Student: A tyrosine on one of the target's helices meets side chains from two different binder helices. That target is 2-oxo-4-hydroxy-4-carboxy-5-ureidoimidazoline decarboxylase from Archangiaceae, and the design is an 84-residue minibinder.

Target sequence: MSRLAWLNGLSAEEAQAEFMRCCGVRTWAAALARARPFASEAALFEQADALWARTGPEEWREAMTHHPRIGDVSRLREKYKATGAWSEQEQRGMEGAGGDVIQALADGNRDYEARFGFIFLVCATGKSAAQMLGLLRERISNPPDQELRVAAGEQAKITHIRLEKLLAP

Starting binder: MDENFIFTDENMKKVRKTIKENLEEIKKIPSKFISKEERELVELIEEYFEKGPPDDPMGAIILYYAAIVAKRLLLFLLKKKKNQ

The two are predicted to dock like this:
Amino acid sequence: MSRLAWLNGLSAEEAQAEFMRCCGVRTWAAALARARPFASEAALFEQADALWARTGPEEWREAMTHHPRIGDVSRLREKYKATGAWSEQEQRGMEGAGGDVIQALADGNRDYEARFGFIFLVCATGKSAAQMLGLLRERISNPPDQELRVAAGEQAKITHIRLEKLLAP
Amino acid sequence: MDENFIFTDENMKKVRKTIKENLEEIKKIPSKFISKEERELVELIEEYFEKGPPDDPMGAIILYYAAIVAKRLLLFLLKKKKNQ
Repeated sequence: MSRLAWLNGLSAEEAQAEFMRCCGVRTWAAALARARPFASEAALFEQADALWARTGPEEWREAMTHHPRIGDVSRLREKYKATGAWSEQEQRGMEGAGGDVIQALADGNRDYEARFGFIFLVCATGKSAAQMLGLLRERISNPPDQELRVAAGEQAKITHIRLEKLLAP
Repeated sequence: MDENFIFTDENMKKVRKTIKENLEEIKKIPSKFISKEERELVELIEEYFEKGPPDDPMGAIILYYAAIVAKRLLLFLLKKKKNQ
């Protein structure tokens, strides 16, 4: 059975749950589940795009609540700093250059969320931490309405990647 | 920590495998060598590994950092055990 045939055969509740894992907008996921059966993967992606095009700021903000928050990176770093493993590394002067980028991303994410009221959303696939930091520094200067629209574009990229993985054998 | 590390699906599979392997090795260390703070760190790494979506692109940085931390913690604990 193909993955598409499997997806078409799910109950409405099961299909909605699978689509929610691709994009955390309940109305989008429910509508996509109701659009089954899909004749092809192309038809699924076309319908997913059409439904996404009808969304606006409320749906975009809802989607962002389903992604890791800036606090997760800072929380991990703070817990690590409380351990002897951190203390030993600091005593030996073994600070990695990559640690500076992670700290800058953590600080930048905090500043971004403080300014815009939502998390810094970026499709990380195929990017380095340095590239993501560059994008954050560029985007934090955007006007708020423009930045929300940019973030929605990143969600659309993430949704496509997750739908591809859902359909992969 | 390599700032030029590329967050591809293949690389993230390796990151997740590394986290799992290091956490399994940490579980073999007697609890008397593991402080409260170290246990809390392990629990947090497990939480990120188990509760987050495995292939969440936004979570890539968190998992990459967690992999580095897990390895450093394991090496530290192995040294602590050996010195006893």

How should I read the comparisons?

Tutor: Every structure and every effect on binding here comes from computation, with nothing measured. Your tyrosine is target Y80. Each round makes replacements in the parent sequence, the best binder so far.

Student: First comes F7D. Binder F7, in an early loop, lies against target S128, A129 and M132 and forms backbone hydrogen bonds with G126 and K127. Does predicted binding drop?

Tutor: Yes, it drops. D7 meets target T125 and bonds to the backbone of G126, but the ring's packing is gone, and binder M1, E3 and I6 lose contacts too. A small, charged side chain probably cannot anchor this loop against alanine and methionine.

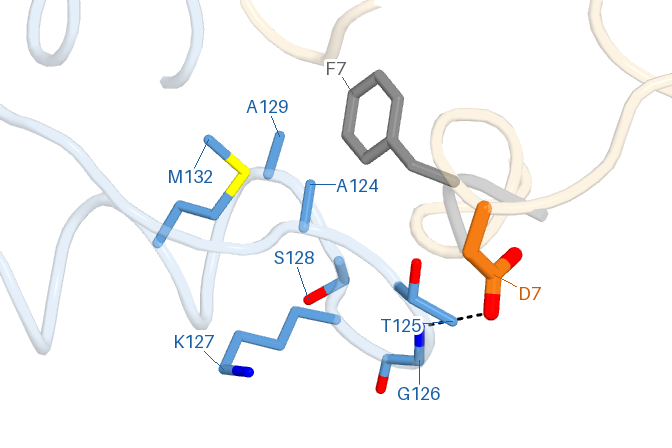
F7D, with the old side chain in gray, the new one in orange, and target residues including G126, S128, A129 and M132 in blue. In every panel, a dashed line is a polar contact in that particular model; the text follows the consensus of the predictions, so the two can differ.

Student: Binder Y48, in helix 2, touches target D72 and L76 and bonds to the D72 backbone. Binder D56, in the following loop, touches target P68 and forms a salt bridge with R162. Would Y48Q+D56N be worth keeping?

Tutor: No, predicted binding declines. Q48 only grazes target D72, and N56 keeps P68 but loses the salt bridge. Losing the ring, the charge or both could be responsible.

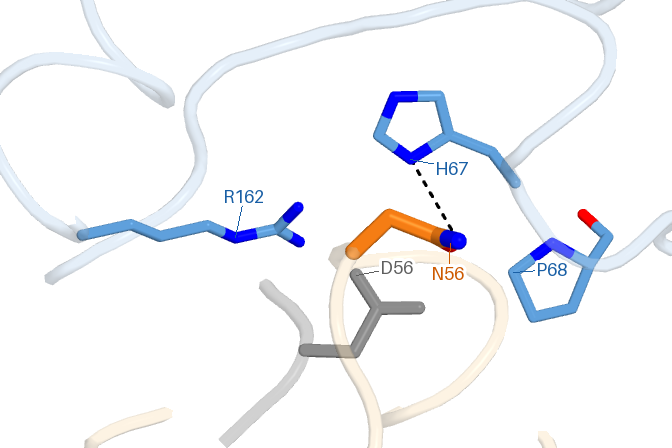
D56N beside target H67, P68 and R162.

Student: In helix 3, binder I61 rests on target L105 and M132, and binder Y65 on target L76, R77 and I102. True or false: I61S+Y65R would favor binding.

Tutor: False; it is predicted to disfavor binding. S61 touches target I102 instead of its former partners. R65 keeps target L76 and I102, reaches E95 and pairs with D100. That salt bridge probably cannot repay the lost hydrophobic packing, though the replacements are not judged separately.

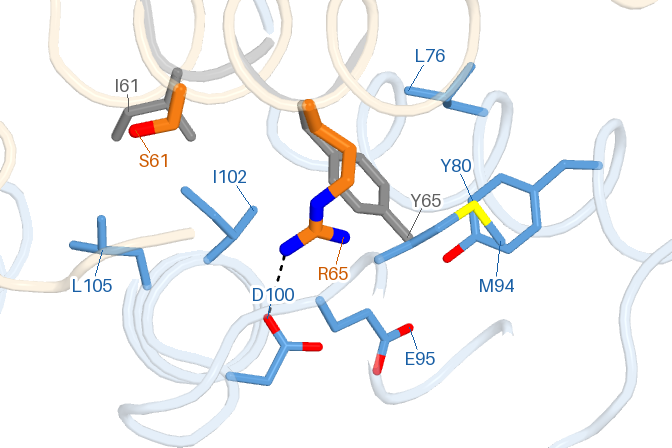
I61S+Y65R among target residues including L76, E95, D100, I102 and L105.

Student: Binder P53, in the loop before helix 3, just brushes target R162. How does P53F compare with the parent sequence?

Tutor: It is predicted to outperform it, and becomes the new parent sequence. F53 has no lasting target contact, so direct packing does not explain the gain. Elsewhere, binder D55 gains a salt bridge with target K165, binder P57 meets target L121, and binder E3 bonds to the backbone of target A129. Perhaps removing proline lets the loop settle differently.

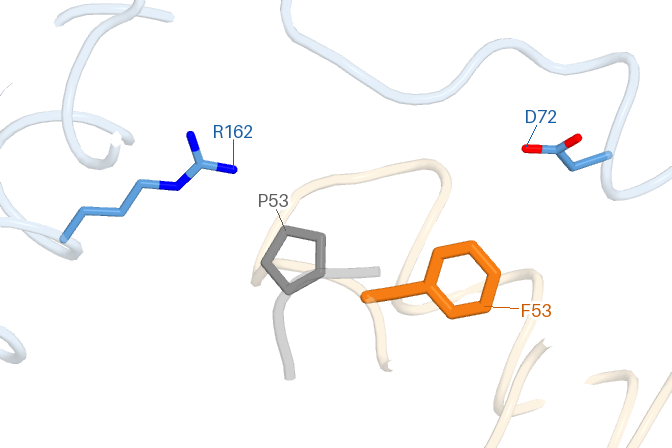
P53F with target D72 and R162.

Student: Binder V69, in helix 3, sits against target Y80. Were the binder to carry V69A, how would it fare?

Tutor: Likely worse, the prediction says. A69 still touches target Y80, but probably covers less of the ring. The contacts just gained with target A129 and L121 also disappear.

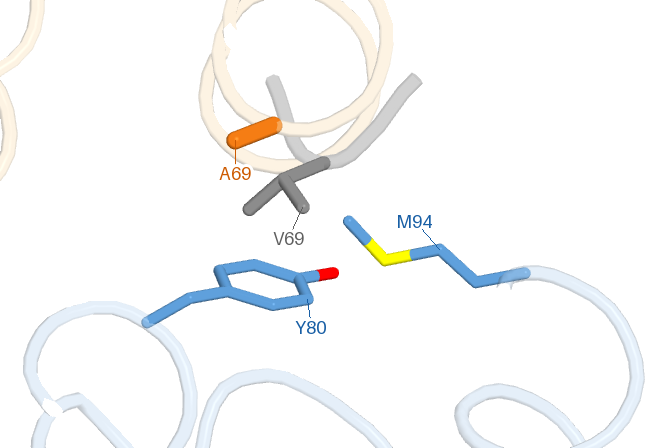
V69A with target Y80 and M94.

Student: Binder P57 starts helix 3, against target L121 and V122. True or false: the P57N variant binds less tightly than the parent sequence.

Tutor: False; it is predicted to bind more tightly, and P57N is carried forward. N57 keeps both partners, adds target M132, and hydrogen-bonds to the backbone of F120 and V122. Asparagine offers a side-chain amide and a backbone NH, both absent from proline, which probably suits this exposed target backbone. Binder F53 now reaches target R21 too.

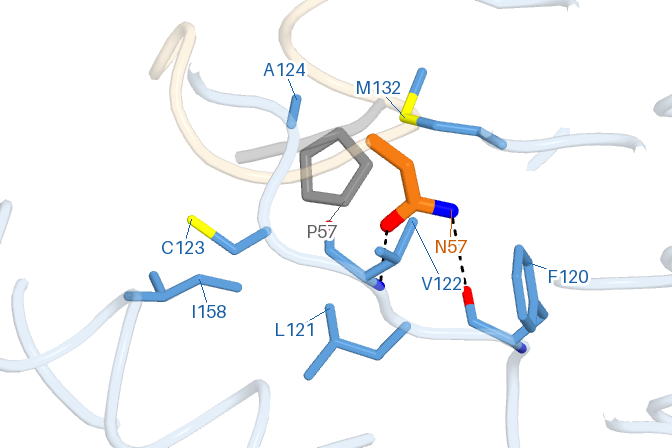
P57N beside target residues including F120, L121, V122 and M132.

Student: Binder L41, in helix 2, nestles among target K79, Y80 and T83. Does binding drop with L41E?

Tutor: Yes, it is predicted to drop. E41 retains only target K79, and neighboring binder E37, E38 and E40 lose contacts. Even with a lysine nearby, this spot seems to need a nonpolar side chain to seat the helix.

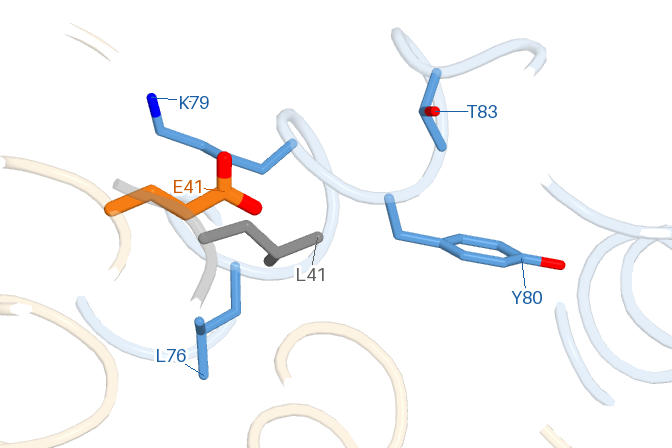
L41E with target L76, K79, Y80 and T83.

Student: Binder R72, in helix 3, currently touches target Y80 and forms a salt bridge with E90. Would R72N be worth keeping?

Tutor: Not especially; predicted binding barely changes, so R72 stays. N72 hydrogen-bonds to target Y80. That may offset the lost salt bridge, or the bridge may contribute little.

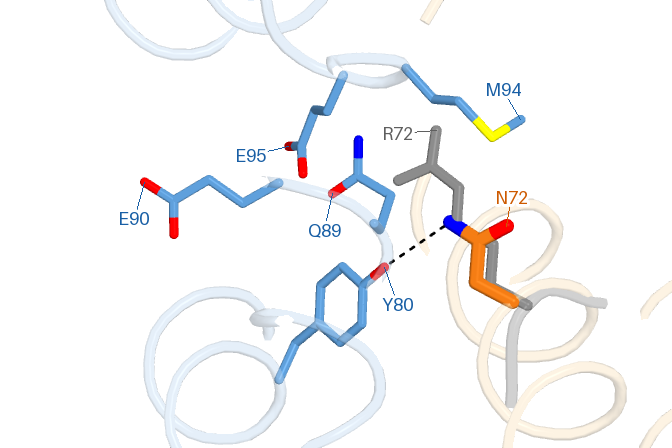
R72N with target residues including Y80, Q89 and E90.

Student: In the loop before helix 3, binder G52 has no consistent partner, while binder F53 lies against target R21 and R162. True or false: G52I+F53M would favor binding.

Tutor: True, as predicted, and both enter the parent sequence. I52 gains contact with target P68, while M53 keeps both arginines. Added nonpolar packing on the proline is a plausible reason, but neither replacement can take the credit alone.

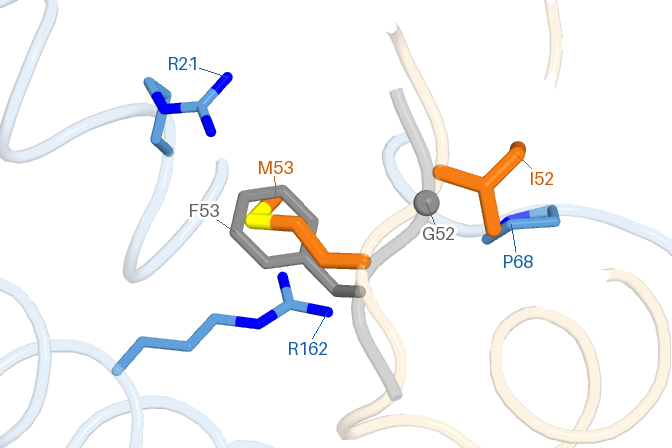
G52I+F53M with target R21, P68 and R162.

Student: Binder N4, in the early loop, only skims target S128 and A130. How does N4K compare with the parent sequence?

Tutor: It probably matches it in computed binding, and is not kept. K4 merely brushes target S128, so the added charge seems to find no partner.

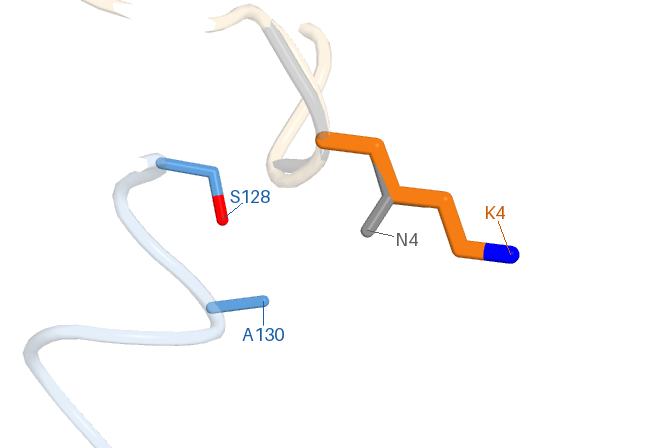
N4K with target S128 and A130.

Student: In helix 2, binder E37 touches target A82, and binder E40 forms a salt bridge with target K79. How would a binder carrying E37D+E40K fare?

Tutor: The prediction puts it on par with the parent sequence, which stays. D37 still touches target A82, while K40 loses the bridge and hardly meets K79. That charge pair appears dispensable, perhaps because water competes for it.

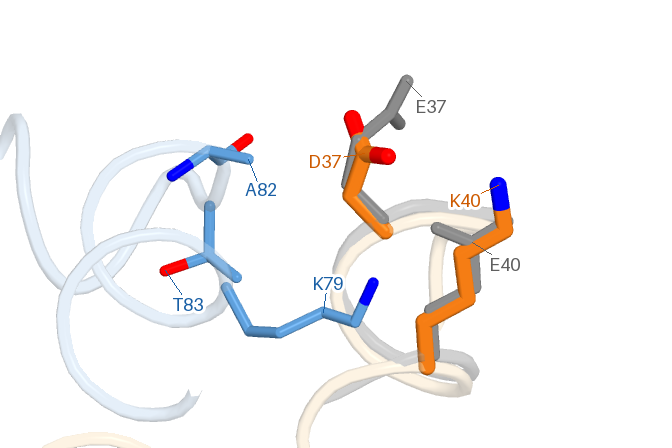
E37D+E40K with target K79, A82 and T83.

Student: Binder F76, in helix 3, covers target G84, A85 and E88. True or false: the F76Y variant binds less tightly.

Tutor: False; predicted binding is roughly equal, and F76 stays. Y76 covers the same residues, suggesting that the ring does the packing and the hydroxyl adds little.

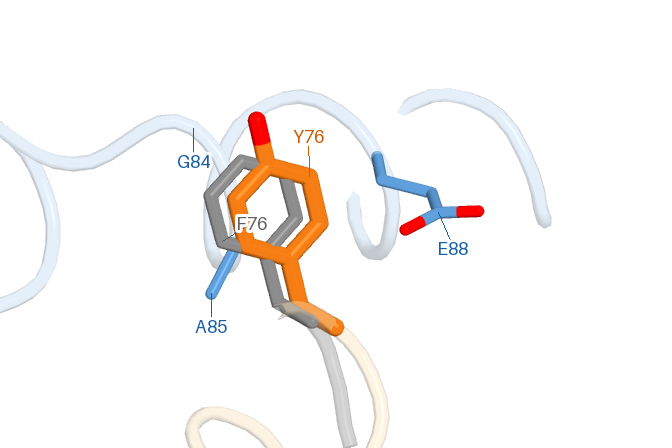
F76Y with target G84, A85 and E88.

Student: Binder L44, in helix 2, contacts target R75, L76 and K79. Binder R72 now bonds to target Y80, touches Q89 and pairs with E95. Does binding drop with L44Y+R72L?

Tutor: Yes, in the prediction it drops. Y44 keeps the same partners, while L72 loses the polar bonds and makes only glancing contacts. The salt bridge from binder E40 to target K79 also goes. Since R72N is tolerated, losing arginine alone is an unconvincing explanation. Tyrosine may crowd helix 2, or position 72 may need a polar group; this round cannot separate them.

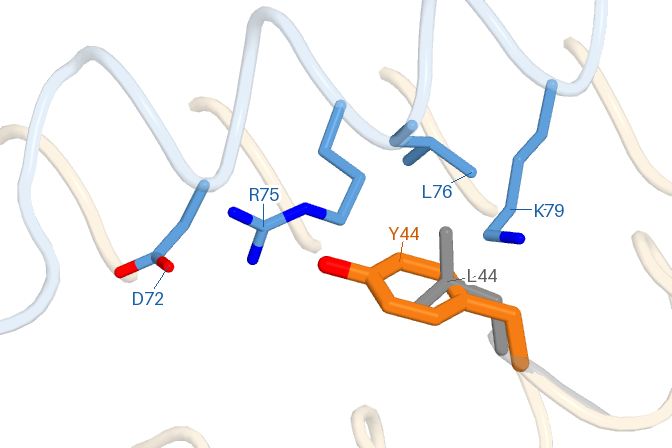
L44Y with target D72, R75, L76 and K79.

Student: Binder T8, in the early loop, grazes target G126, and binder A66, in helix 3, grazes target L76. Would T8I+A66G be worth keeping?

Tutor: Not especially; predicted binding barely moves, so neither is kept. I8 and G66 make the same faint contacts, and probably contribute little directly.

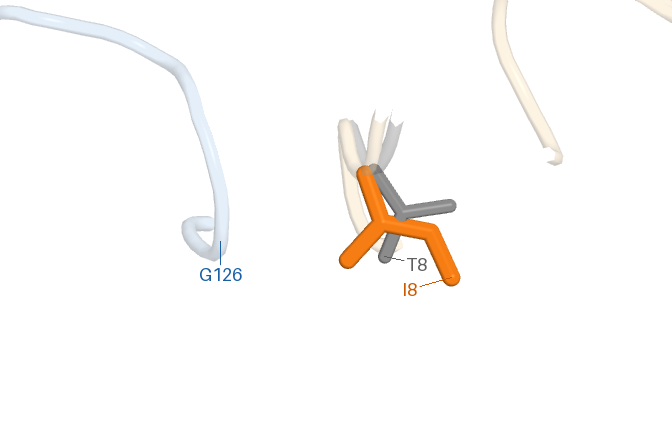
T8I with target G126.

Student: Binder A60, in helix 3, lightly touches target A124. True or false: A60K would favor binding.

Tutor: False; predicted binding is far worse. K60 presses against target A124, and binder D55 loses its backbone bond to that residue. Binder D9 also loses its salt bridge with target K165, and binder M53 leaves target R21. There is probably too little room for a long, charged side chain, so the surrounding interface shifts.

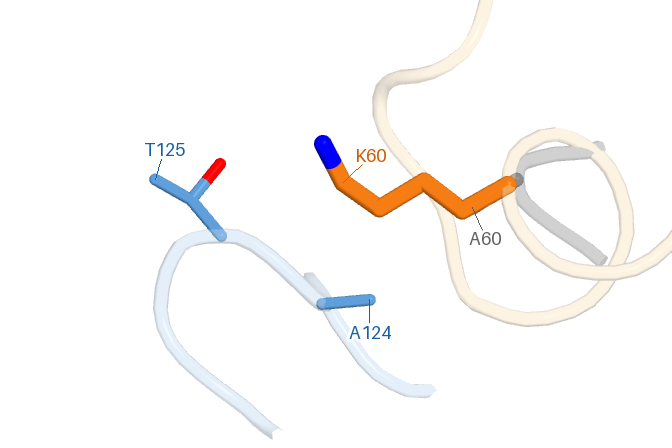
A60K with target A124 and T125.

Student: Which design comes out best overall?

Tutor: The one carrying G52I+P53M+P57N, with position 53 reached by way of phenylalanine. It is predicted to bind far better than the start, and its interface is modelled with confidence.

Final binder: MDENFIFTDENMKKVRKTIKENLEEIKKIPSKFISKEERELVELIEEYFEKIMPDDNMGAIILYYAAIVAKRLLLFLLKKKKNQ

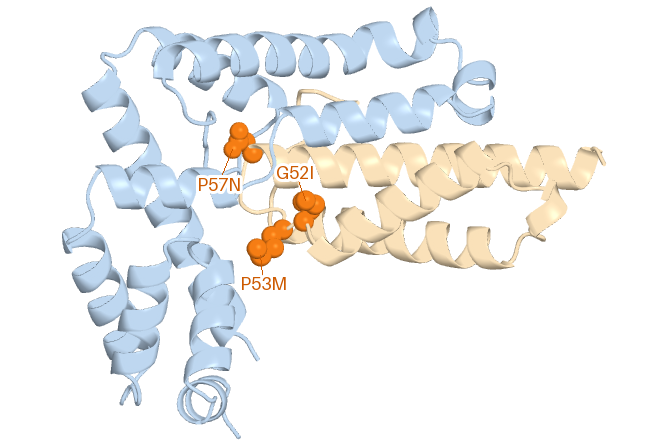
The whole final complex, with the target in pale blue, the binder in pale orange, and the side chains of G52I+P53M+P57N as orange spheres.

Student: So what does this target want from a binder?

Tutor: The predicted gains cluster where the binder's loop enters helix 3. There the predictions favor N57, whose amide can bond to the target backbone around F120 and V122, and the nonpolar pair I52 and M53 against target P68, R21 and R162.

They also favor keeping hydrophobic anchors: binder F7 by target M132, and binder L41 and V69 around target Y80. Binder L44, I61, aromatic Y48 and Y65, and acidic D56 look worth preserving, though that evidence comes from paired replacements. Binder position 60 probably needs to stay small, while positions 4, 8, 37, 40, 66 and 76 tolerate the replacements tried, and 72 accepts asparagine.

The predictions argue against putting charges in place of hydrophobic anchors, trimming the valine against target Y80, or adding a long, charged side chain beside target A124.